# Minibinder design review: Myroides thioredoxin 1

The target is thioredoxin 1 from Myroides.

Target sequence: MTVEELNSLKKPVLLQFYADWCGPCRILKDTMVKLEPEILNLNVEVEKVNIDLNRELVEEFFIRSVPTLVLLNAEGDIIWREGGLPSPQKILREVLQGI

Starting binder sequence: SQARREFARAMREYAKELQRELARLFPGIPRVRFFKVDDNVYEVMYILIRIEGGKRVAYSASFKKRVGDDMDAAAREMRALMRQRFDEFVRMVQ

Predicted complex (target, then binder):
Amino acid sequence: MTVEELNSLKKPVLLQFYADWCGPCRILKDTMVKLEPEILNLNVEVEKVNIDLNRELVEEFFIRSVPTLVLLNAEGDIIWREGGLPSPQKILREVLQGI
Amino acid sequence: SQARREFARAMREYAKELQRELARLFPGIPRVRFFKVDDNVYEVMYILIRIEGGKRVAYSASFKKRVGDDMDAAAREMRALMRQRFDEFVRMVQ
């Protein structure tokens, strides 16, 4: 996915930056599998970004660590960003506040 | 709260203003971003990517700030700090 493709969505997006070598990323993946249906029902796109395969998005968002979540509004602004392992409740709260 | 959303929007607009200023000062790809990182805590990032001697070089700086409940005071303090740290970033890049 390119920056242009991302911006063309015109809807809120939750970006999940990860790498295959990243142990904590597996924990976030399990959390997100459980949350994704609810997030999609809120009309928020979920995009999983492998940092080793998408240098364009890594550079655009200046990703320095994984896992990292980035919430974009429909205009493409970053409204929330957090590294590490936020709780499922915190992730959903930030998504709800962002729409 | 509505006041906190308005505060965040205003600071994102100021970040865009600083980004435009950075673009006028230096060649390359500037980014200035303001976003929430925790309850009552926000981060500002300054980034400039440019070619130096045929190679991509990235300059970056950031800070986090906890804000209180007085949104007018928070906005004044955050704007002042964003300007101060922007000027420091410009000096670092020069």

Every structure and binding effect described here is a computer prediction, not a measurement.

Design 1. Swap in Lys36Met and the binder ends up with far weaker predicted binding than the starting design. On the binder's first strand, Lys36 pairs its backbone with target Ile79 and Arg81, packs and forms a salt bridge with Glu94, and hydrogen-bonds to Gln97. Methionine keeps only the Arg81 pairing, probably because it has no charged tip to hold those polar partners. A new hydrogen bond from binder Ser60 to target Arg64 does not compensate, so the start remains the current lead.

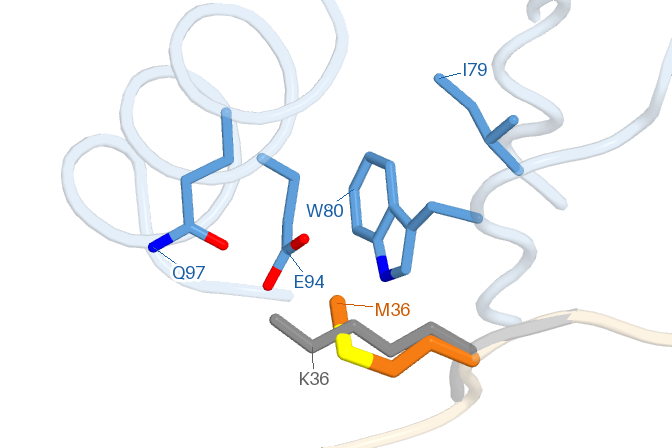
Lys36Met near target Ile79, Trp80, Glu94 and Gln97, with the old side chain in gray, the new one in orange and target residues in blue. Only one of the repeated predictions is pictured each time, with dashes for its possible hydrogen bonds; the discussion ignores those that don't recur across predictions.

Design 2. If we introduce Arg33Tyr, the prediction is steady binding. Arg33, also on the first strand, hydrogen-bonds to the backbone of target Glu60, forms a salt bridge with its side chain and packs against Ile78. Tyrosine trades the salt bridge for a hydrogen bond and keeps the rest, suggesting that a neutral donor can serve here. The lead keeps Arg33.

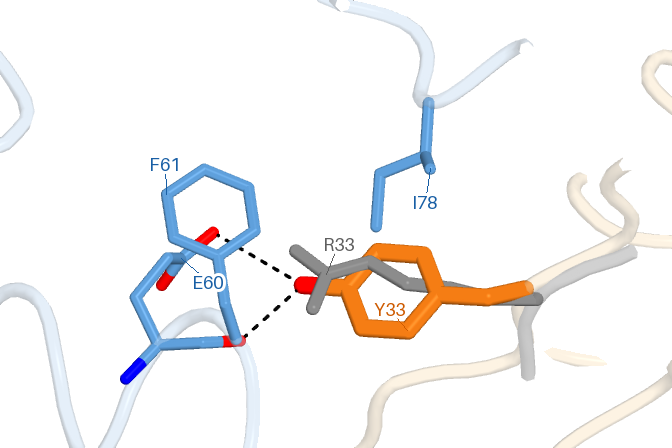
Arg33Tyr beside target Glu60, Phe61 and Ile78.

Design 3. The thing to know about Arg31Lys is that it leaves the modelled interaction with the target about as strong as before. Lysine preserves this first-strand position's salt bridge to target Glu60 and adds some packing against it. Either positive side chain seems adequate, and Arg31 stays.

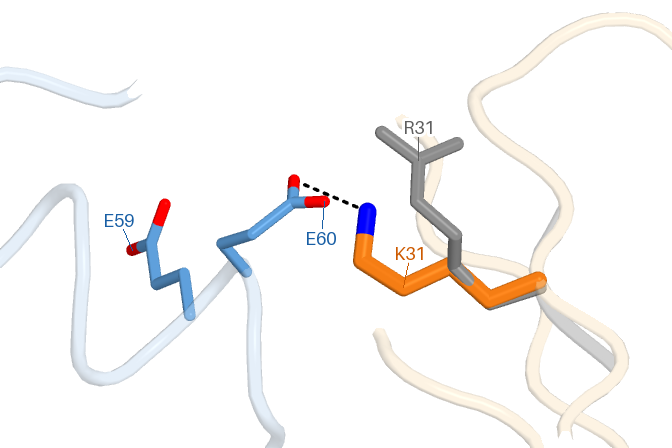
Arg31Lys beside target Glu59 and Glu60.

Design 4. Arg12Tyr+Arg33His appears highly detrimental to predicted binding. From the binder's first helix, Arg12 lies against target Asp77 and Ile79 and forms a salt bridge with Asp77. Tyrosine still touches and hydrogen-bonds to Asp77, but loses the charge pair and Ile79. Meanwhile, His33 holds on to Ile78 but gives up Glu60. Either loss could be responsible, and neither mutation is kept.

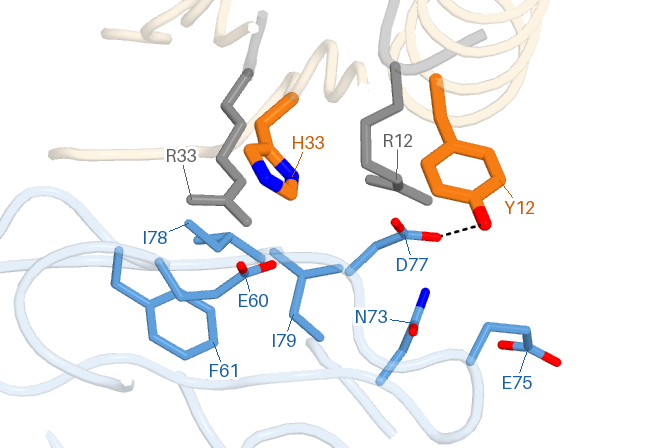
Arg12Tyr+Arg33His among target residues including Glu60, Asp77, Ile78 and Ile79.

Design 5. Against the target, the Met45Glu+Gln84Arg variant is predicted to perform on par with the current lead. On the second strand, Met45 packs against target Phe62, whereas glutamate forms salt bridges with Arg64 and Arg81 instead. Position 84, in the second helix, has no lasting target contact with either side chain. The new charge pairs may simply offset the lost packing. The lead is unchanged.

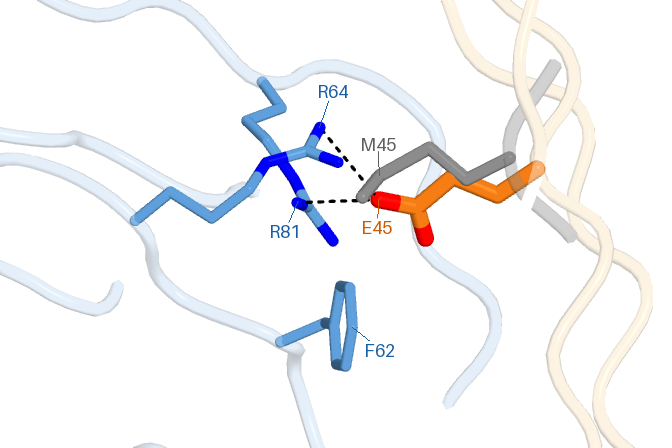
Met45Glu near target Phe62, Arg64 and Arg81.

Design 6. Swap in Glu13Gln and the binder is expected to bind much like the current lead. Neither side chain at this first-helix position engages the target consistently, which probably explains why removing the charge matters so little. Glu13 stays.

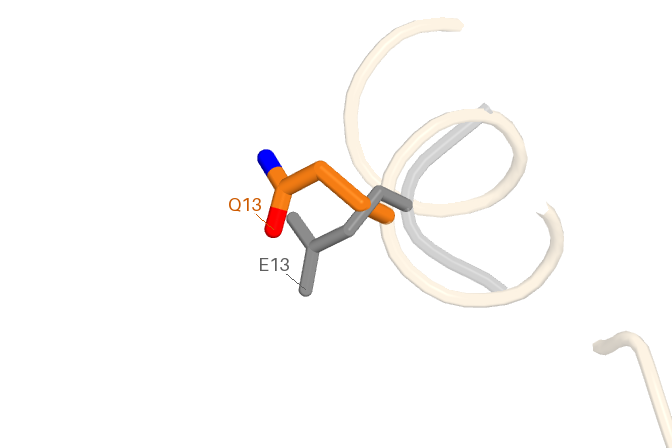
Glu13Gln, with no target residue close enough to be drawn.

Design 7. If we introduce Phe35Trp+Val37Thr, we see tighter predicted binding. Both positions are on the first strand. Phe35 rests against target Ile78, Ile79 and Arg81, and tryptophan retains Ile78 and Arg81. Val37 only grazes Trp80, Arg81, Glu82 and Lys90, while the similarly shaped threonine hydrogen-bonds to the Arg81 backbone. That bond may secure the strand, although the gain cannot be assigned to either mutation alone. It comes despite binder Asp38 now lying near the like-charged target Glu82. This design becomes the current lead.

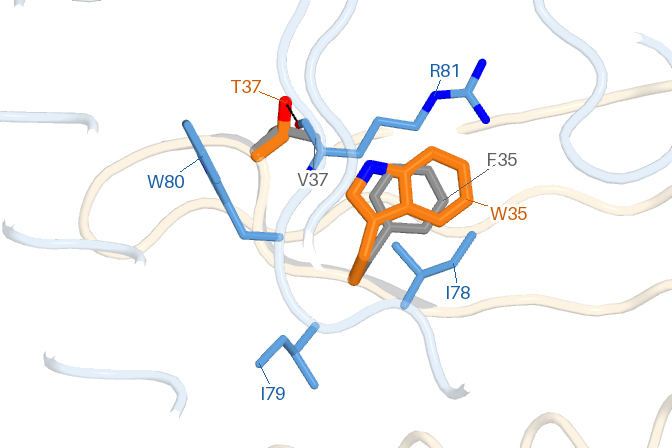
Phe35Trp+Val37Thr along target Ile78, Ile79, Trp80 and Arg81.

Design 8. The thing to know about Arg5Met is that it leaves predicted binding essentially alone. Arg5, in the first helix, only brushes target Gln97, and methionine makes no stable contact, so there seems little to lose. The hydrogen bond from binder Ser60 to target Arg64 appears again without evident benefit. Arg5 is retained.

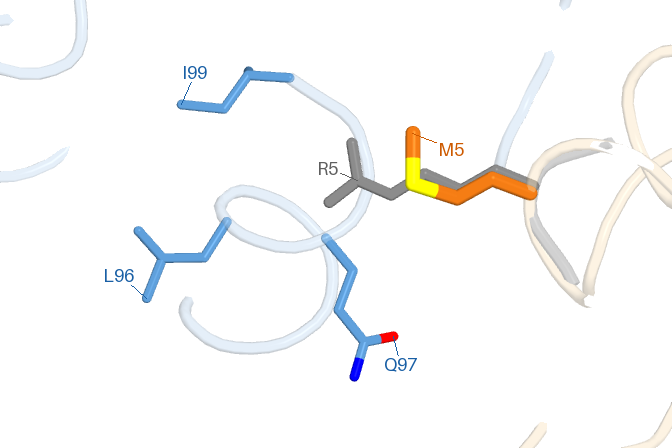
Arg5Met near target Leu96, Gln97 and Ile99.

Design 9. Arg12Asn+Trp35Phe appears severely detrimental to binding in the model. The short, neutral Asn12 loses the salt bridge and packing at target Asp77, along with the packing on Ile79, and only skims Ile78. The restored Phe35 touches Ile78 and Arg81 just as tryptophan does. The contacts point to position 12, though this pair does not isolate it. Both mutations are dropped.

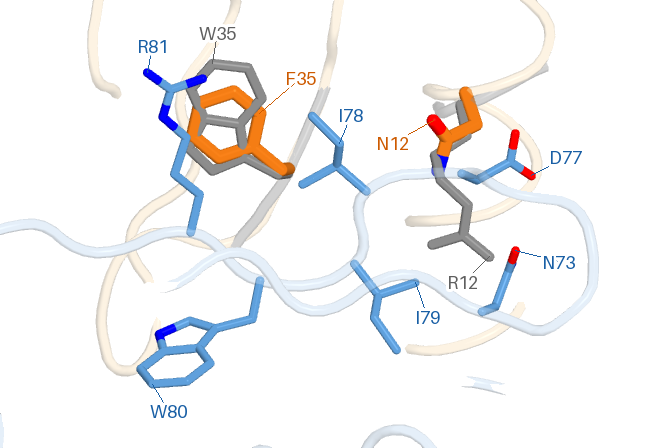
Arg12Asn+Trp35Phe near target Asp77, Ile78, Ile79 and Arg81.

Design 10. Against the target, the Met45Gln variant is predicted to perform better than the current lead. Methionine's packing on target Phe62 dwindles to a light touch with the more polar glutamine, while binder Lys36 gains packing against target Trp80. These small shifts do not clearly explain the improvement. Gln45 is carried forward in the new lead.

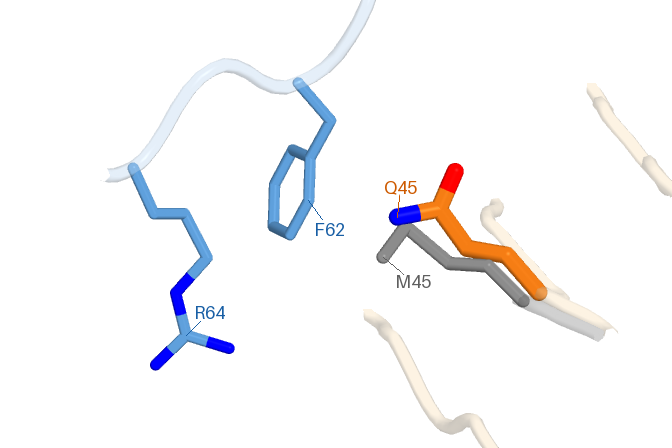
Met45Gln beside target Phe62 and Arg64.

Design 11. Swap in Ile49Arg and the design ends up a stronger binder by prediction. Ile49, on the second strand, has no sustained contact with the target. The longer arginine reaches target Glu59, packing against it and hydrogen-bonding to its backbone. This added contact plausibly accounts for the gain, even though binder Lys36 loses its packing on Trp80. The design takes over as the current lead.

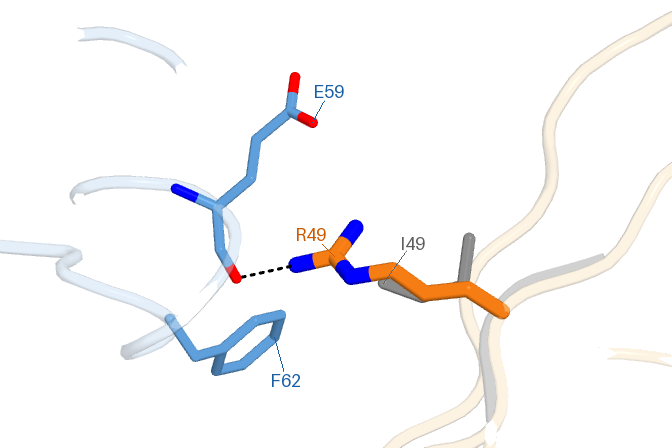
Ile49Arg near target Glu59 and Phe62.

Design 12. If we introduce Asp39Phe, computed binding holds steady. Asp39, in a binder loop, forms a salt bridge with target Arg93 but also sits near the negative Glu94. Phenylalanine engages neither, so an attraction and a repulsion disappear together and may roughly cancel. Asp39 stays.

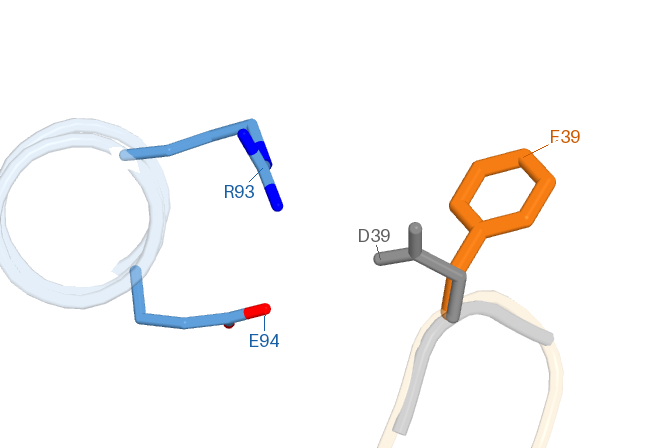
Asp39Phe near target Arg93 and Glu94.

Design 13. The thing to know about Arg12Trp is that it greatly weakens the predicted interaction with the target. Tryptophan still packs on target Ile79 and adds a hydrogen bond to the Ile78 backbone, but it loses arginine's salt bridge and packing with Asp77. With no other mutation present, this suggests that aromatic bulk and a backbone bond cannot replace the hold on Asp77. The lead keeps Arg12.

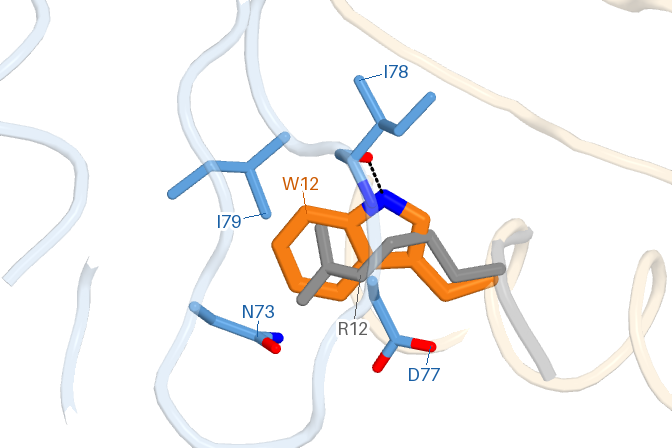
Arg12Trp beside target Asn73, Asp77, Ile78 and Ile79.

Design 14. Gln45Glu appears inconsequential for predicted binding. In the current lead, Gln45 now packs against target Phe62. Glutamate does the same, and binder Arg49 also picks up contact with that ring. The salt bridges seen with Glu45 in design 5 do not recur, so the similar shapes of the two side chains may matter more here than charge. Gln45 remains.

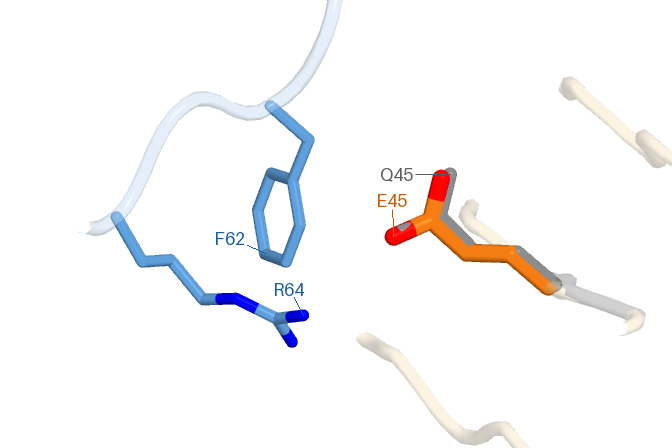
Gln45Glu beside target Phe62 and Arg64.

Design 15. Against the target, the Arg31Asn+Arg33Glu variant is predicted to perform far worse than the current lead. Both arginines normally form salt bridges with target Glu60. Asn31 has no lasting contact, and Glu33 retains only the packing on Ile78 while bringing a negative charge toward an acidic patch. Binder Gln45 also slips off target Phe62. Losing Glu60 is the likely cause, though each mutation's share is unknown. Neither is kept.

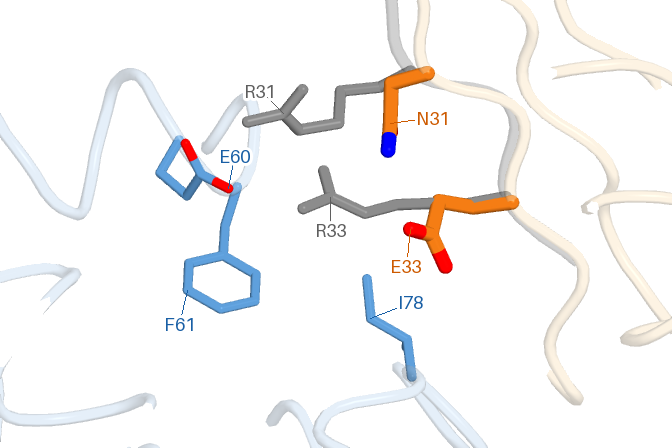
Arg31Asn+Arg33Glu near target Glu60, Phe61 and Ile78.

Design 16. Swap in Arg12Gln+Thr37Ile and the binder is expected to be much weaker. Gln12 hydrogen-bonds to the backbone of target Ile78 but loses Asp77 and Ile79. Ile37, lacking a hydroxyl, gives up the bond to the Arg81 backbone, and its own backbone bonds to Trp80 and Lys90 instead. Binder Asp38 also comes near the like-charged target Glu94, and binder Asp39 loses its salt bridge to Arg93. The result fits the other position 12 variants, but Ile37 may contribute. The lead is unchanged.

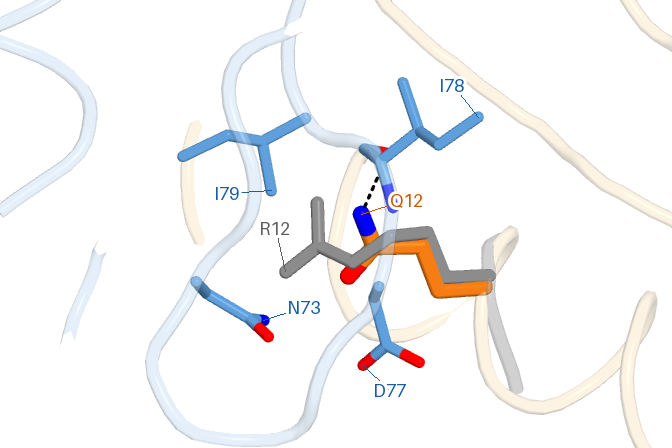
The Arg12Gln mutation beside target Asn73, Asp77, Ile78 and Ile79.

Design 17. If we introduce Arg12Lys, we see far looser predicted binding. Lysine keeps the positive charge and still touches target Asp77, yet it forms no salt bridge and loses the packing on Ile79. Charge alone seems insufficient: arginine's longer reach and broad, flat tip probably let it engage both residues at once. Arg12 stays.

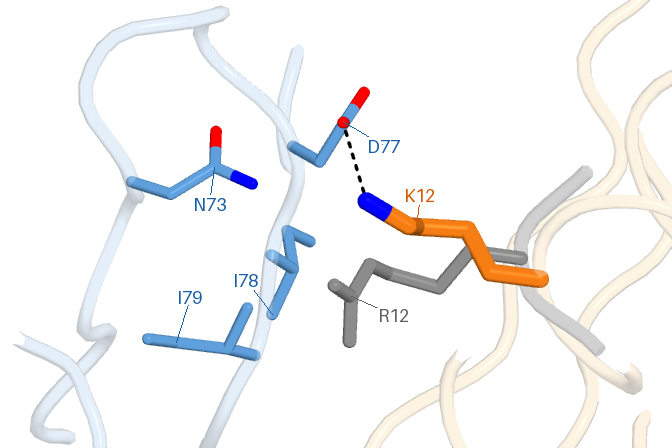
Arg12Lys beside target Asn73, Asp77, Ile78 and Ile79.

The best binder overall is design 11, which carries Phe35Trp+Val37Thr+Met45Gln+Ile49Arg. It has a confidently modelled interface and is predicted to bind far better than the starting design.

Final binder sequence: SQARREFARAMREYAKELQRELARLFPGIPRVRFWKTDDNVYEVQYILRRIEGGKRVAYSASFKKRVGDDMDAAAREMRALMRQRFDEFVRMVQ

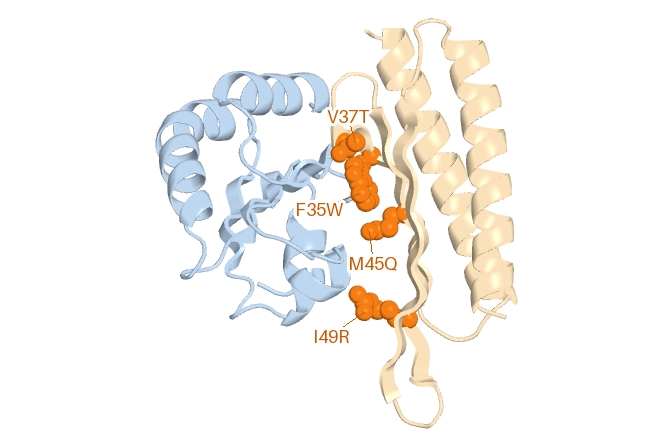
The final complex, with the target in pale blue, the binder in pale orange and side chains that differ from the start as orange spheres.

The predictions favor a binder whose first strand pairs with the target strand at Ile79 and Arg81, with positive side chains reaching the surrounding acidic residues. Binder Arg12 and Lys36 have the clearest support. Arg12 spans target Asp77 and Ile79, with binder Lys16 also pairing with Asp77, while Lys36 reaches target Glu94 and Gln97. Target Glu60 is well served by arginine or lysine at binder position 31 and by arginine or tyrosine at 33, with each alternative tested separately.

The modelled gains come from binder Trp35 and Thr37 together along target Ile78 and Arg81, from Arg49 reaching target Glu59, and from Gln45, which joins binder Ile47 and Ser60 around target Phe62. Glutamate does about as well at position 45, and binder positions 5, 13 and 39 tolerate the substitutions tried. The predictions argue against replacing Arg12, even with lysine, against exchanging Lys36 for a nonpolar side chain such as methionine, and against leaving target Glu60 without a partner.